Substitutions in a nanobody against a Pseudomonadota integrase

The target is an integrase from Pseudomonadota, possibly just one domain of it. The site is mostly helical, with adjoining loops, and combines a hydrophobic patch with several charged side chains.

Target sequence: MIRFGPHIRLTRRETERFKLITDLEPVGIRTLADLDAYIAQCKAHYWGVSRDTQFLHWLIDREYQKCRSAA

Starting nanobody (VHH) sequence: EVQLVESGGGLVQPGRSLTLSCAASGFTVSLYAMGWYRQAPGKQRELVAAIDQEDPWYADSVKGRFTISRDNAKNSIYLQMNSLRPEDTALYYCAKHRGLYNRDDYGGLADYWGQGTQVTVSS

Predicted complex (target, then binder):
């Protein structure tokens, strides 16, 4: 992700990855709080404890960490 | 047309190893999350290992014993199964995940899988 002082922007690649994983496009992401809210929204949308859901949540968390590391 | 063909199953003694193979056609495996599922008699099909990009994921019951890998040149994925146990006995399926998920918790991530390859671990 790209940082602008207290603000952020997801790259096109990051946006496409999140949309591919979740089918929920990250829109209006301008702060880390916005990104955290988006992640929470995705996990609430795909609720449960099945192994498939565990893997999906793991994918979401992995992409979040990649975004944080790229800053 | 998407096709997934599993192979490499067999009858083995406990503590032995097997390598399962999955040849994919109709899509490029590196572009999707791919998984290995298993179904024992009378049980639900369950995800045991998956790979997305370069990153593997394992269910707790197989972590440290199973290794998923991908060969992009052969458009294939593999499951190396070590220290096999009787509870690993199942029909093993290779699966392509759709990359789109339904809201339904169960919804299933896999949109295609093959006919499976049988693994039997018995004394």

All structures here are computed, and the binding outcomes are predictions drawn from them rather than measurements. Numbering runs sequentially along each chain, not by an antibody scheme, and both chains have an Asp52. Each variant is compared with the parent sequence, meaning the best design up to that point.

1. The complex with the Trp57Ser/Ala59Phe/Leu100Tyr variant is predicted to be far less tight than with the parent sequence. In the parent, CDR2 Trp57 lies against target Arg51, Phe55 and Trp58, Ala59 meets target Arg51, and CDR3 Leu100 meets target Asp23. The variant cannot be placed reliably. Losing the broad indole surface is a plausible cause, but the substitutions are not separated.

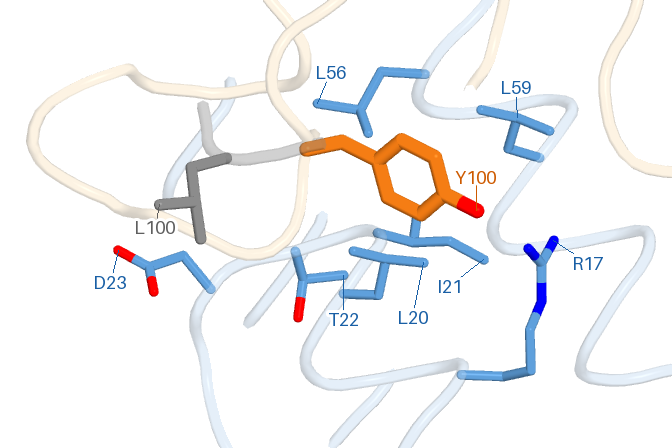
Leu100Tyr laid onto the parent's pose near target Leu20, Ile21 and Asp23, with the old side chain gray, the new one orange and target residues blue. The close-ups each come from a single predicted structure, whose polar contacts are dashed; a bond that most other predictions lack is treated as absent in the text.

2. Following His97Trp, the binder is predicted to bind about as strongly as before. In CDR3, histidine touches target Phe55, while tryptophan also reaches Leu56 and Leu59. The wider hydrophobic contact brings no clear gain in this background, so the parent stays.

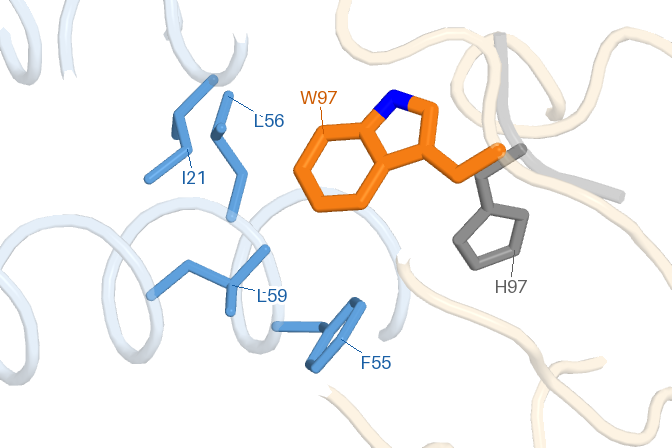
His97Trp beside target Ile21, Phe55, Leu56 and Leu59.

3. Asp52Tyr in the binder is expected to lower affinity. This CDR2 aspartate forms a salt bridge with target Arg17 and touches Leu59, though it sits near the like-charged Glu63. With tyrosine there is no dependable binding geometry, perhaps because the salt bridge is gone or the ring is too bulky.

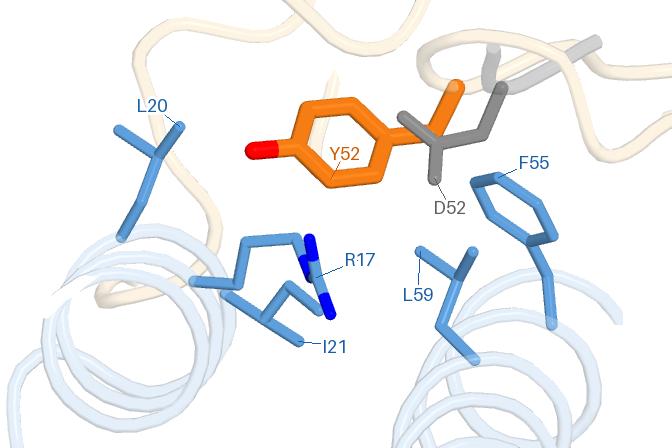
Binder Asp52Tyr with target Arg17, Phe55 and Leu59.

4. In the Gly99Phe/Tyr101Asp/Asn102Tyr variant, modeled binding is about as strong as in the parent sequence. Within CDR3, Phe99 rests on target Leu20, Ile21 and Leu59, where glycine only grazed the first two. Asp101 gives up the tyrosine's contact with target Leu56, and position 102 still just brushes target Tyr46. Gain and loss may cancel, and nothing is kept.

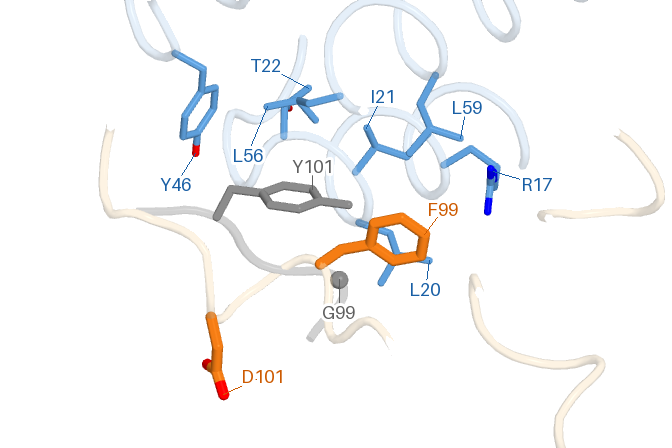
Gly99Phe and Tyr101Asp near target Leu20, Ile21, Leu56 and Leu59.

5. According to the prediction, the Arg103Leu variant binds better than the parent sequence. The CDR3 arginine hardly reaches target Tyr46, whereas leucine settles against target Tyr46, Asp52 and Leu56, a largely nonpolar surface that probably suits it. Binder Leu100 also gains contact with target Leu20, and binder Tyr101 forms a backbone-to-backbone hydrogen bond with that residue. This becomes the parent.

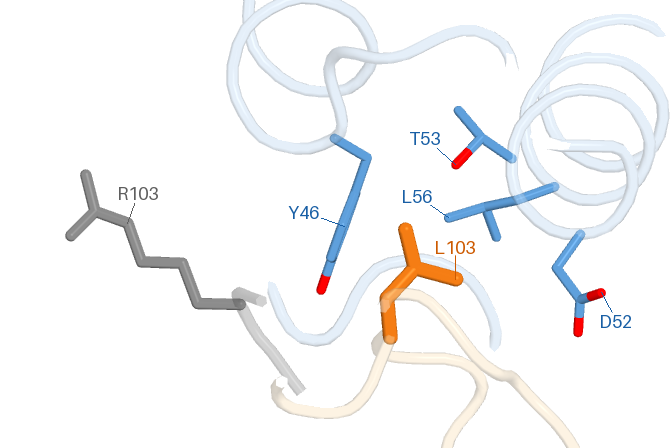
Arg103Leu among target Tyr46, Asp52, Thr53 and Leu56, with the old binder laid onto the new pose.

6. After Tyr106Asp, predicted affinity is about the same. Neither side chain makes a lasting target contact from this CDR3 position, which probably explains the indifference. Tyr106 stays.

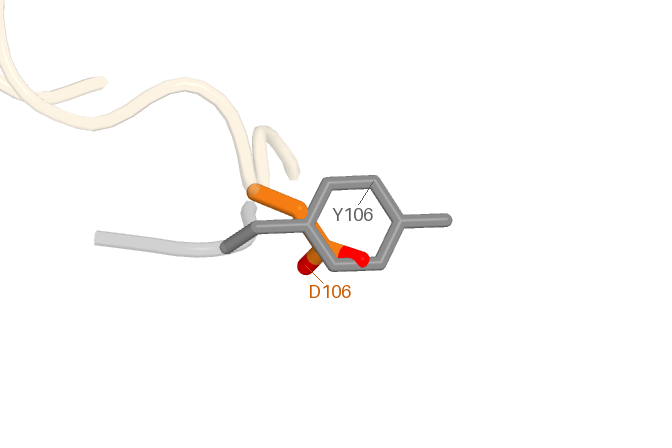
Tyr106Asp, with no target residue near enough to draw.

7. The complex with the His97Trp/Leu100Gly/Leu103Arg variant is predicted to be tighter than with the parent sequence. The pose shifts, and Trp97 extends from target Phe55 to Leu56 and Leu59. Gly100 trades the leucine's contact with target Leu20 for a backbone-to-backbone hydrogen bond with Ile21, while binder Tyr101 loses its bond to target Leu20. The restored Arg103 lies against target His45 and Trp47, away from the surface leucine covered. Glycine may let the loop settle differently, but the substitutions arrive together, and all are carried forward.

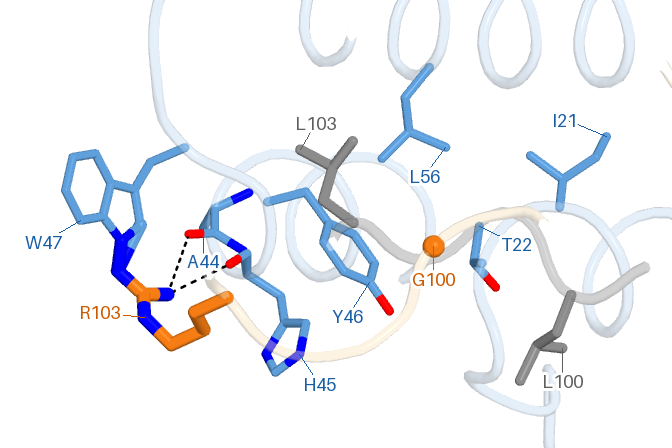
Leu103Arg and Leu100Gly near target Ile21, His45 and Trp47, with the old binder laid onto the new pose.

8. Following Tyr106Asp in this new parent, the binder is predicted to bind about as strongly as before. Tyrosine only skims target Ser50, while aspartate hydrogen-bonds to the backbone of target Val49 and Ser50 and to the Ser50 and Thr53 side chains. The cost of stripping water from a carboxylate may offset those bonds. The substitution is not kept.

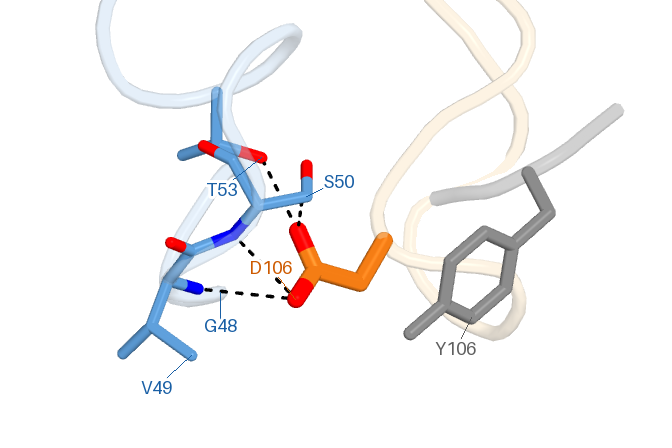
Tyr106Asp with target Gly48, Val49, Ser50 and Thr53, overlaid in the new pose.

9. Asp52Asn/Asp105Asn/Leu109Ile in the binder is expected to lower affinity sharply. In the parent, binder Asp52 forms salt bridges with target Arg17 and Arg62. In CDR3, Asp105 has no stable contact, and Leu109 rests on target Asp52 and Leu56. The variant's placement is uncertain, so lost charge pairing and poor fit of the beta-branched isoleucine are only candidate explanations.

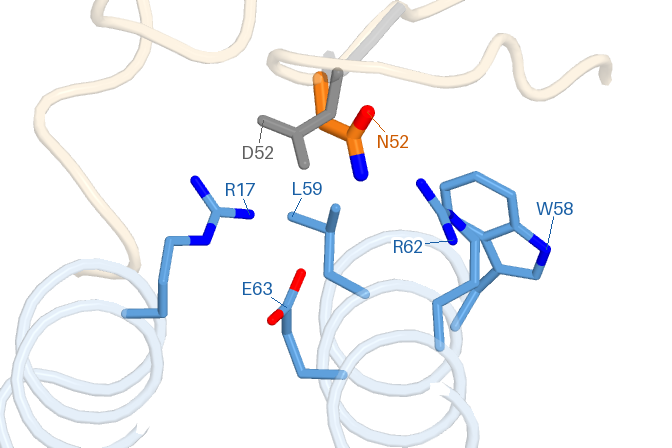
Binder Asp52Asn near target Arg17, Leu59, Arg62 and Glu63.

10. In the Gly108Asn variant, computed binding is stronger than in the parent sequence. The CDR3 glycine has no stable contact and asparagine only grazes target Asp52, so the benefit may come indirectly, through loop shape. Binder Trp97 gains a hydrogen bond to target Asp52, the Gly100 backbone gains one to target Tyr46, and binder Asp105 now meets target Gly48. Asn108 joins the parent.

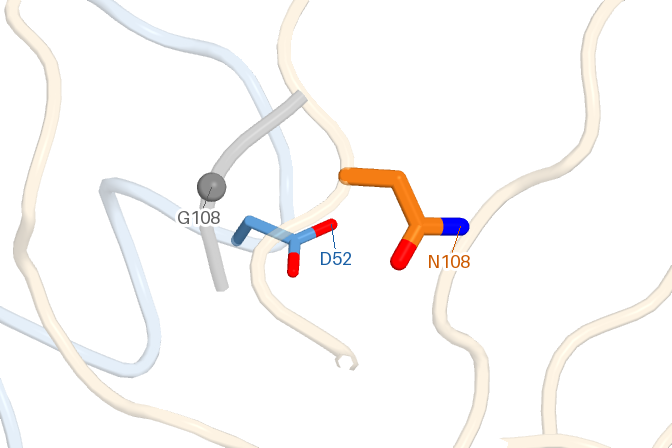
Gly108Asn beside target Asp52, overlaid in the new pose.

11. According to the prediction, the Gly107Pro variant binds worse than the parent sequence. Glycine scarcely meets target Asp52, while proline presses against target Tyr46 and Thr53. However, the contacts that arrived with Asn108 are lost, suggesting that the rigid ring bends CDR3 away from its better arrangement.

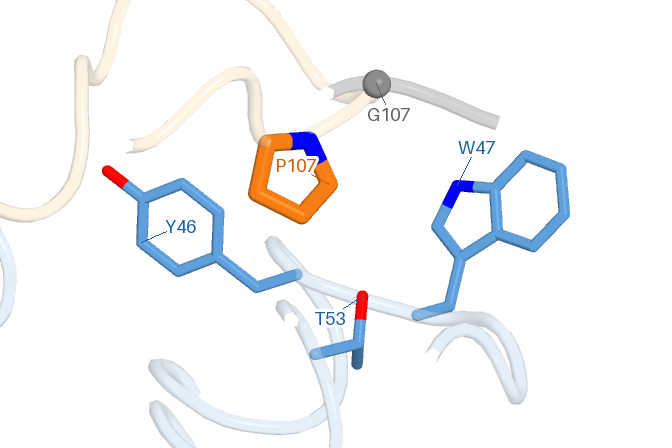
Gly107Pro with target Tyr46, Trp47 and Thr53, overlaid in the new pose.

12. After Asp52Phe/Pro56Thr/Trp97His, predicted affinity is far lower. The variant removes the carboxylate paired with target Arg17, a CDR2 proline that brushes target Trp58, and the indole that bonds to target Asp52 and covers the hydrophobic patch. No trustworthy pose emerges, and any of these changes could contribute.

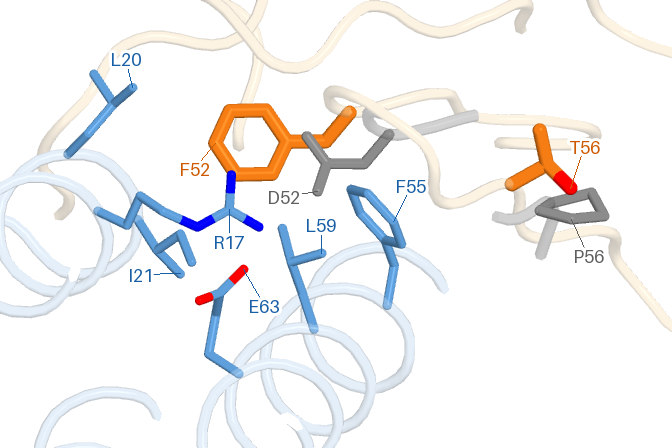
Binder Asp52Phe and Pro56Thr with target Arg17, Phe55, Leu59 and Glu63.

13. The complex with the Trp97Ser/Gly100Leu/Arg103Tyr variant is predicted to be far less tight than with the parent sequence. Ser97 holds none of the tryptophan's contacts. Leu100 touches target Leu20 and Asp23 instead of bonding to Ile21 and Tyr46, and Tyr103 exchanges target His45 for a glancing contact with Tyr46. A new salt bridge from binder Asp52 to target Arg62 apparently cannot compensate.

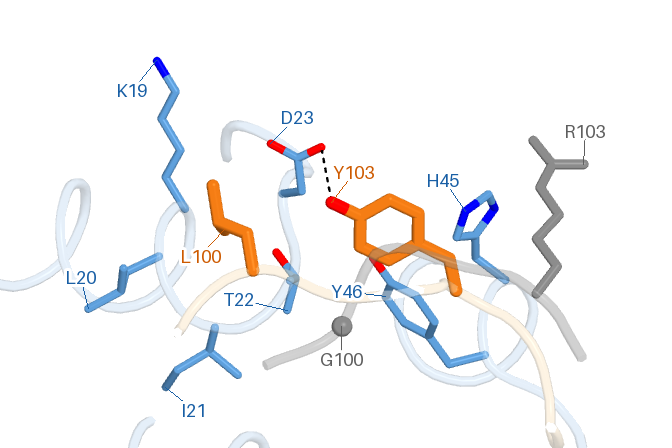
Gly100Leu and Arg103Tyr near target Leu20, Asp23, His45 and Tyr46, overlaid in the new pose.

14. Following Gly100Leu/Tyr101His/Arg103Lys, the binder is predicted to bind much more weakly. Positions 100 and 101 lose their backbone hydrogen bonds and retain only faint contacts, while Lys103 fails to keep arginine's contact with target His45. Trp97 remains but loses its bond to target Asp52, which suggests that it depends on the surrounding loop.

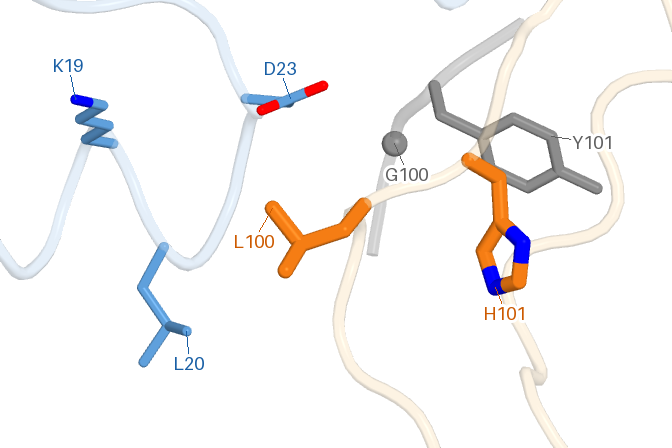
Gly100Leu and Tyr101His near target Lys19, Leu20 and Asp23, overlaid in the new pose.

15. Pro56Asn in the binder is expected to lower affinity greatly. Both residues only brush target Trp58, so the contacts do not explain the result. Proline may hold CDR2 in a shape that positions its neighbors, Asp55 and Trp57.

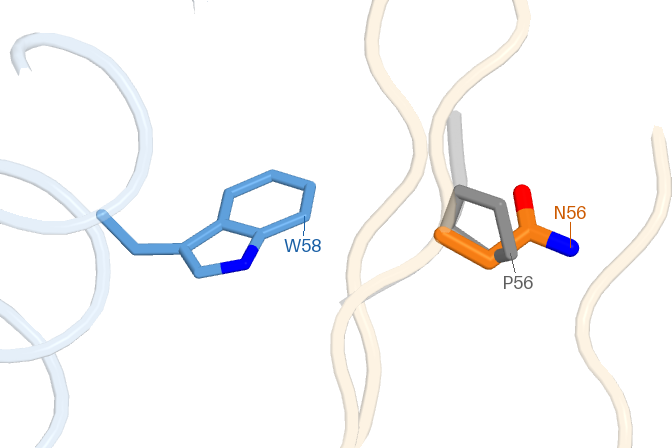
Pro56Asn beside target Trp58.

16. In the Gly100Tyr variant, modeled binding is far weaker than in the parent sequence. Tyrosine reaches target Asp23, but the backbone bonds to target Ile21 and Tyr46 disappear. Binder Trp97 also loses its bond to target Asp52 and its contact with Leu56, and binder Asp105 leaves target Gly48. This lone substitution suggests that the loop fits best without a side chain here.

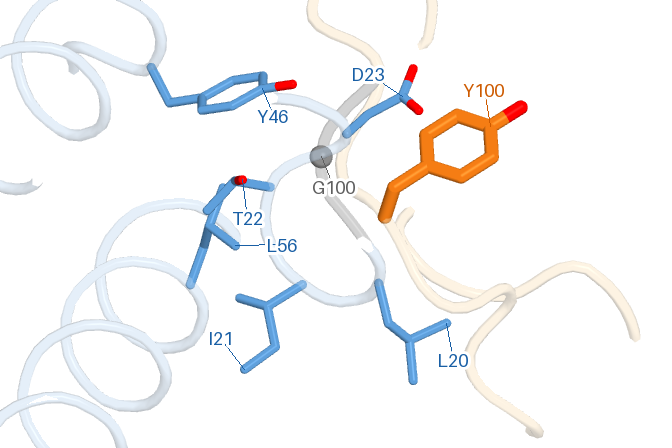
Gly100Tyr near target Ile21, Asp23, Tyr46 and Leu56.

17. According to the prediction, the Asn102Pro variant binds worse than the parent sequence. Asparagine merely skims target Tyr46, and proline makes no lasting contact. Backbone restriction is the likelier problem, since binder Gly100 and Tyr101 lose their bonds to target Tyr46, and Trp97 its bond to target Asp52.

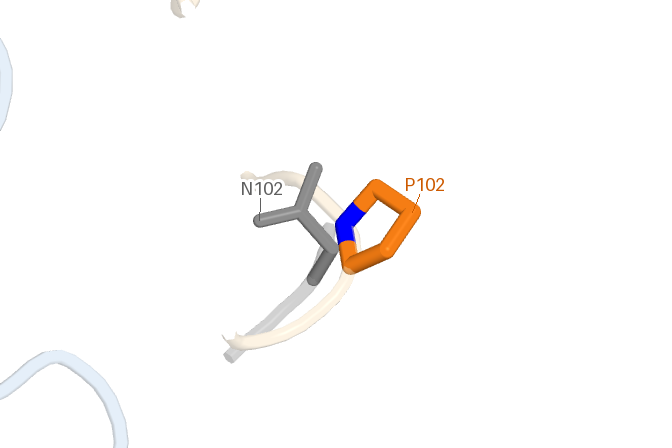
Asn102Pro, with no target residue near enough to draw.

18. After Gln53Tyr, predicted affinity is lower. Either CDR2 side chain lies against target Arg17, but only glutamine hydrogen-bonds to target Lys66. A flexible amide seems to suit this charged edge better than a ring.

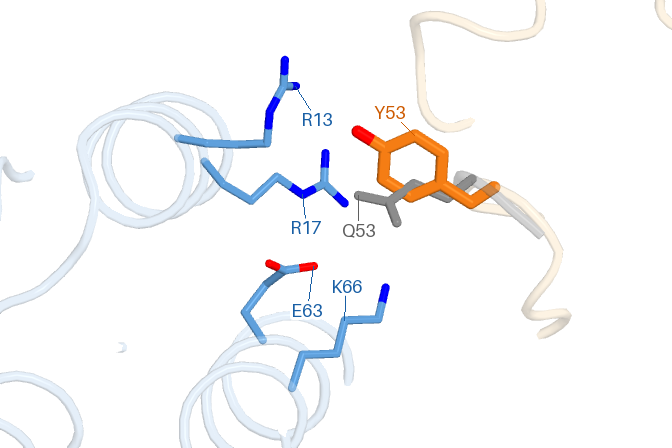
Gln53Tyr among target Arg13, Arg17, Glu63 and Lys66.

19. The complex with the Asp105Ser variant is predicted to be far less tight than with the parent sequence. In this parent, Asp105 nestles against target Gly48, Val49 and Ser50, hydrogen-bonding to the backbone of the latter two and to the Ser50 and Thr53 side chains. Serine keeps no stable contact, probably because a short, neutral side chain cannot engage that cluster of donors. Binder Trp97 also loses its bond to target Asp52.

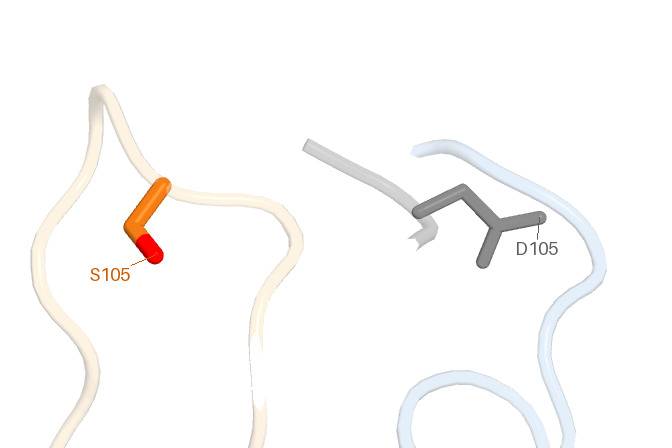
Asp105Ser overlaid in the new pose, with no target residue near enough to draw.

The best design overall is variant 10, which differs from the start by His97Trp/Leu100Gly/Gly108Asn. It is predicted to bind far better than the start, with moderate confidence in the modeled interface.

Final sequence: EVQLVESGGGLVQPGRSLTLSCAASGFTVSLYAMGWYRQAPGKQRELVAAIDQEDPWYADSVKGRFTISRDNAKNSIYLQMNSLRPEDTALYYCAKWRGGYNRDDYGNLADYWGQGTQVTVSS

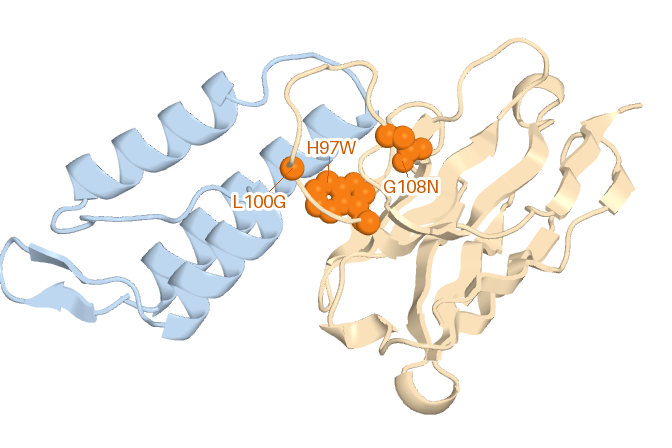
The whole final complex, with the target pale blue, the binder pale orange and the side chains that differ from the start as orange spheres.

For this target, the predictions favor aromatic cover of the hydrophobic helix face, with binder Trp57 over target Phe55 and Trp58, and binder Trp97 over target Phe55, Leu56 and Leu59. Trp97 is neutral alone and appears to need a suitably shaped CDR3. That means glycine at 100 for backbone bonding to target Ile21 and Tyr46, and asparagine rather than glycine at 108.

Around that center they favor matched polar groups: binder Asp105 for the target loop around Ser50, binder Asp52 for target Arg17, and binder Gln53 for target Lys66. The model also pairs binder Asp55 with target Arg62 and Lys66, framework Glu46 with target Arg51, and framework Tyr37 with target Asp52, though no variant tests these.

They disfavor bulk at binder position 100, aromatic rings at 52 or 53, serine at 105, proline at 102 or 107, and loss of Pro56. Added contact seems a poor trade whenever it costs the hydrogen bonds that seat CDR3.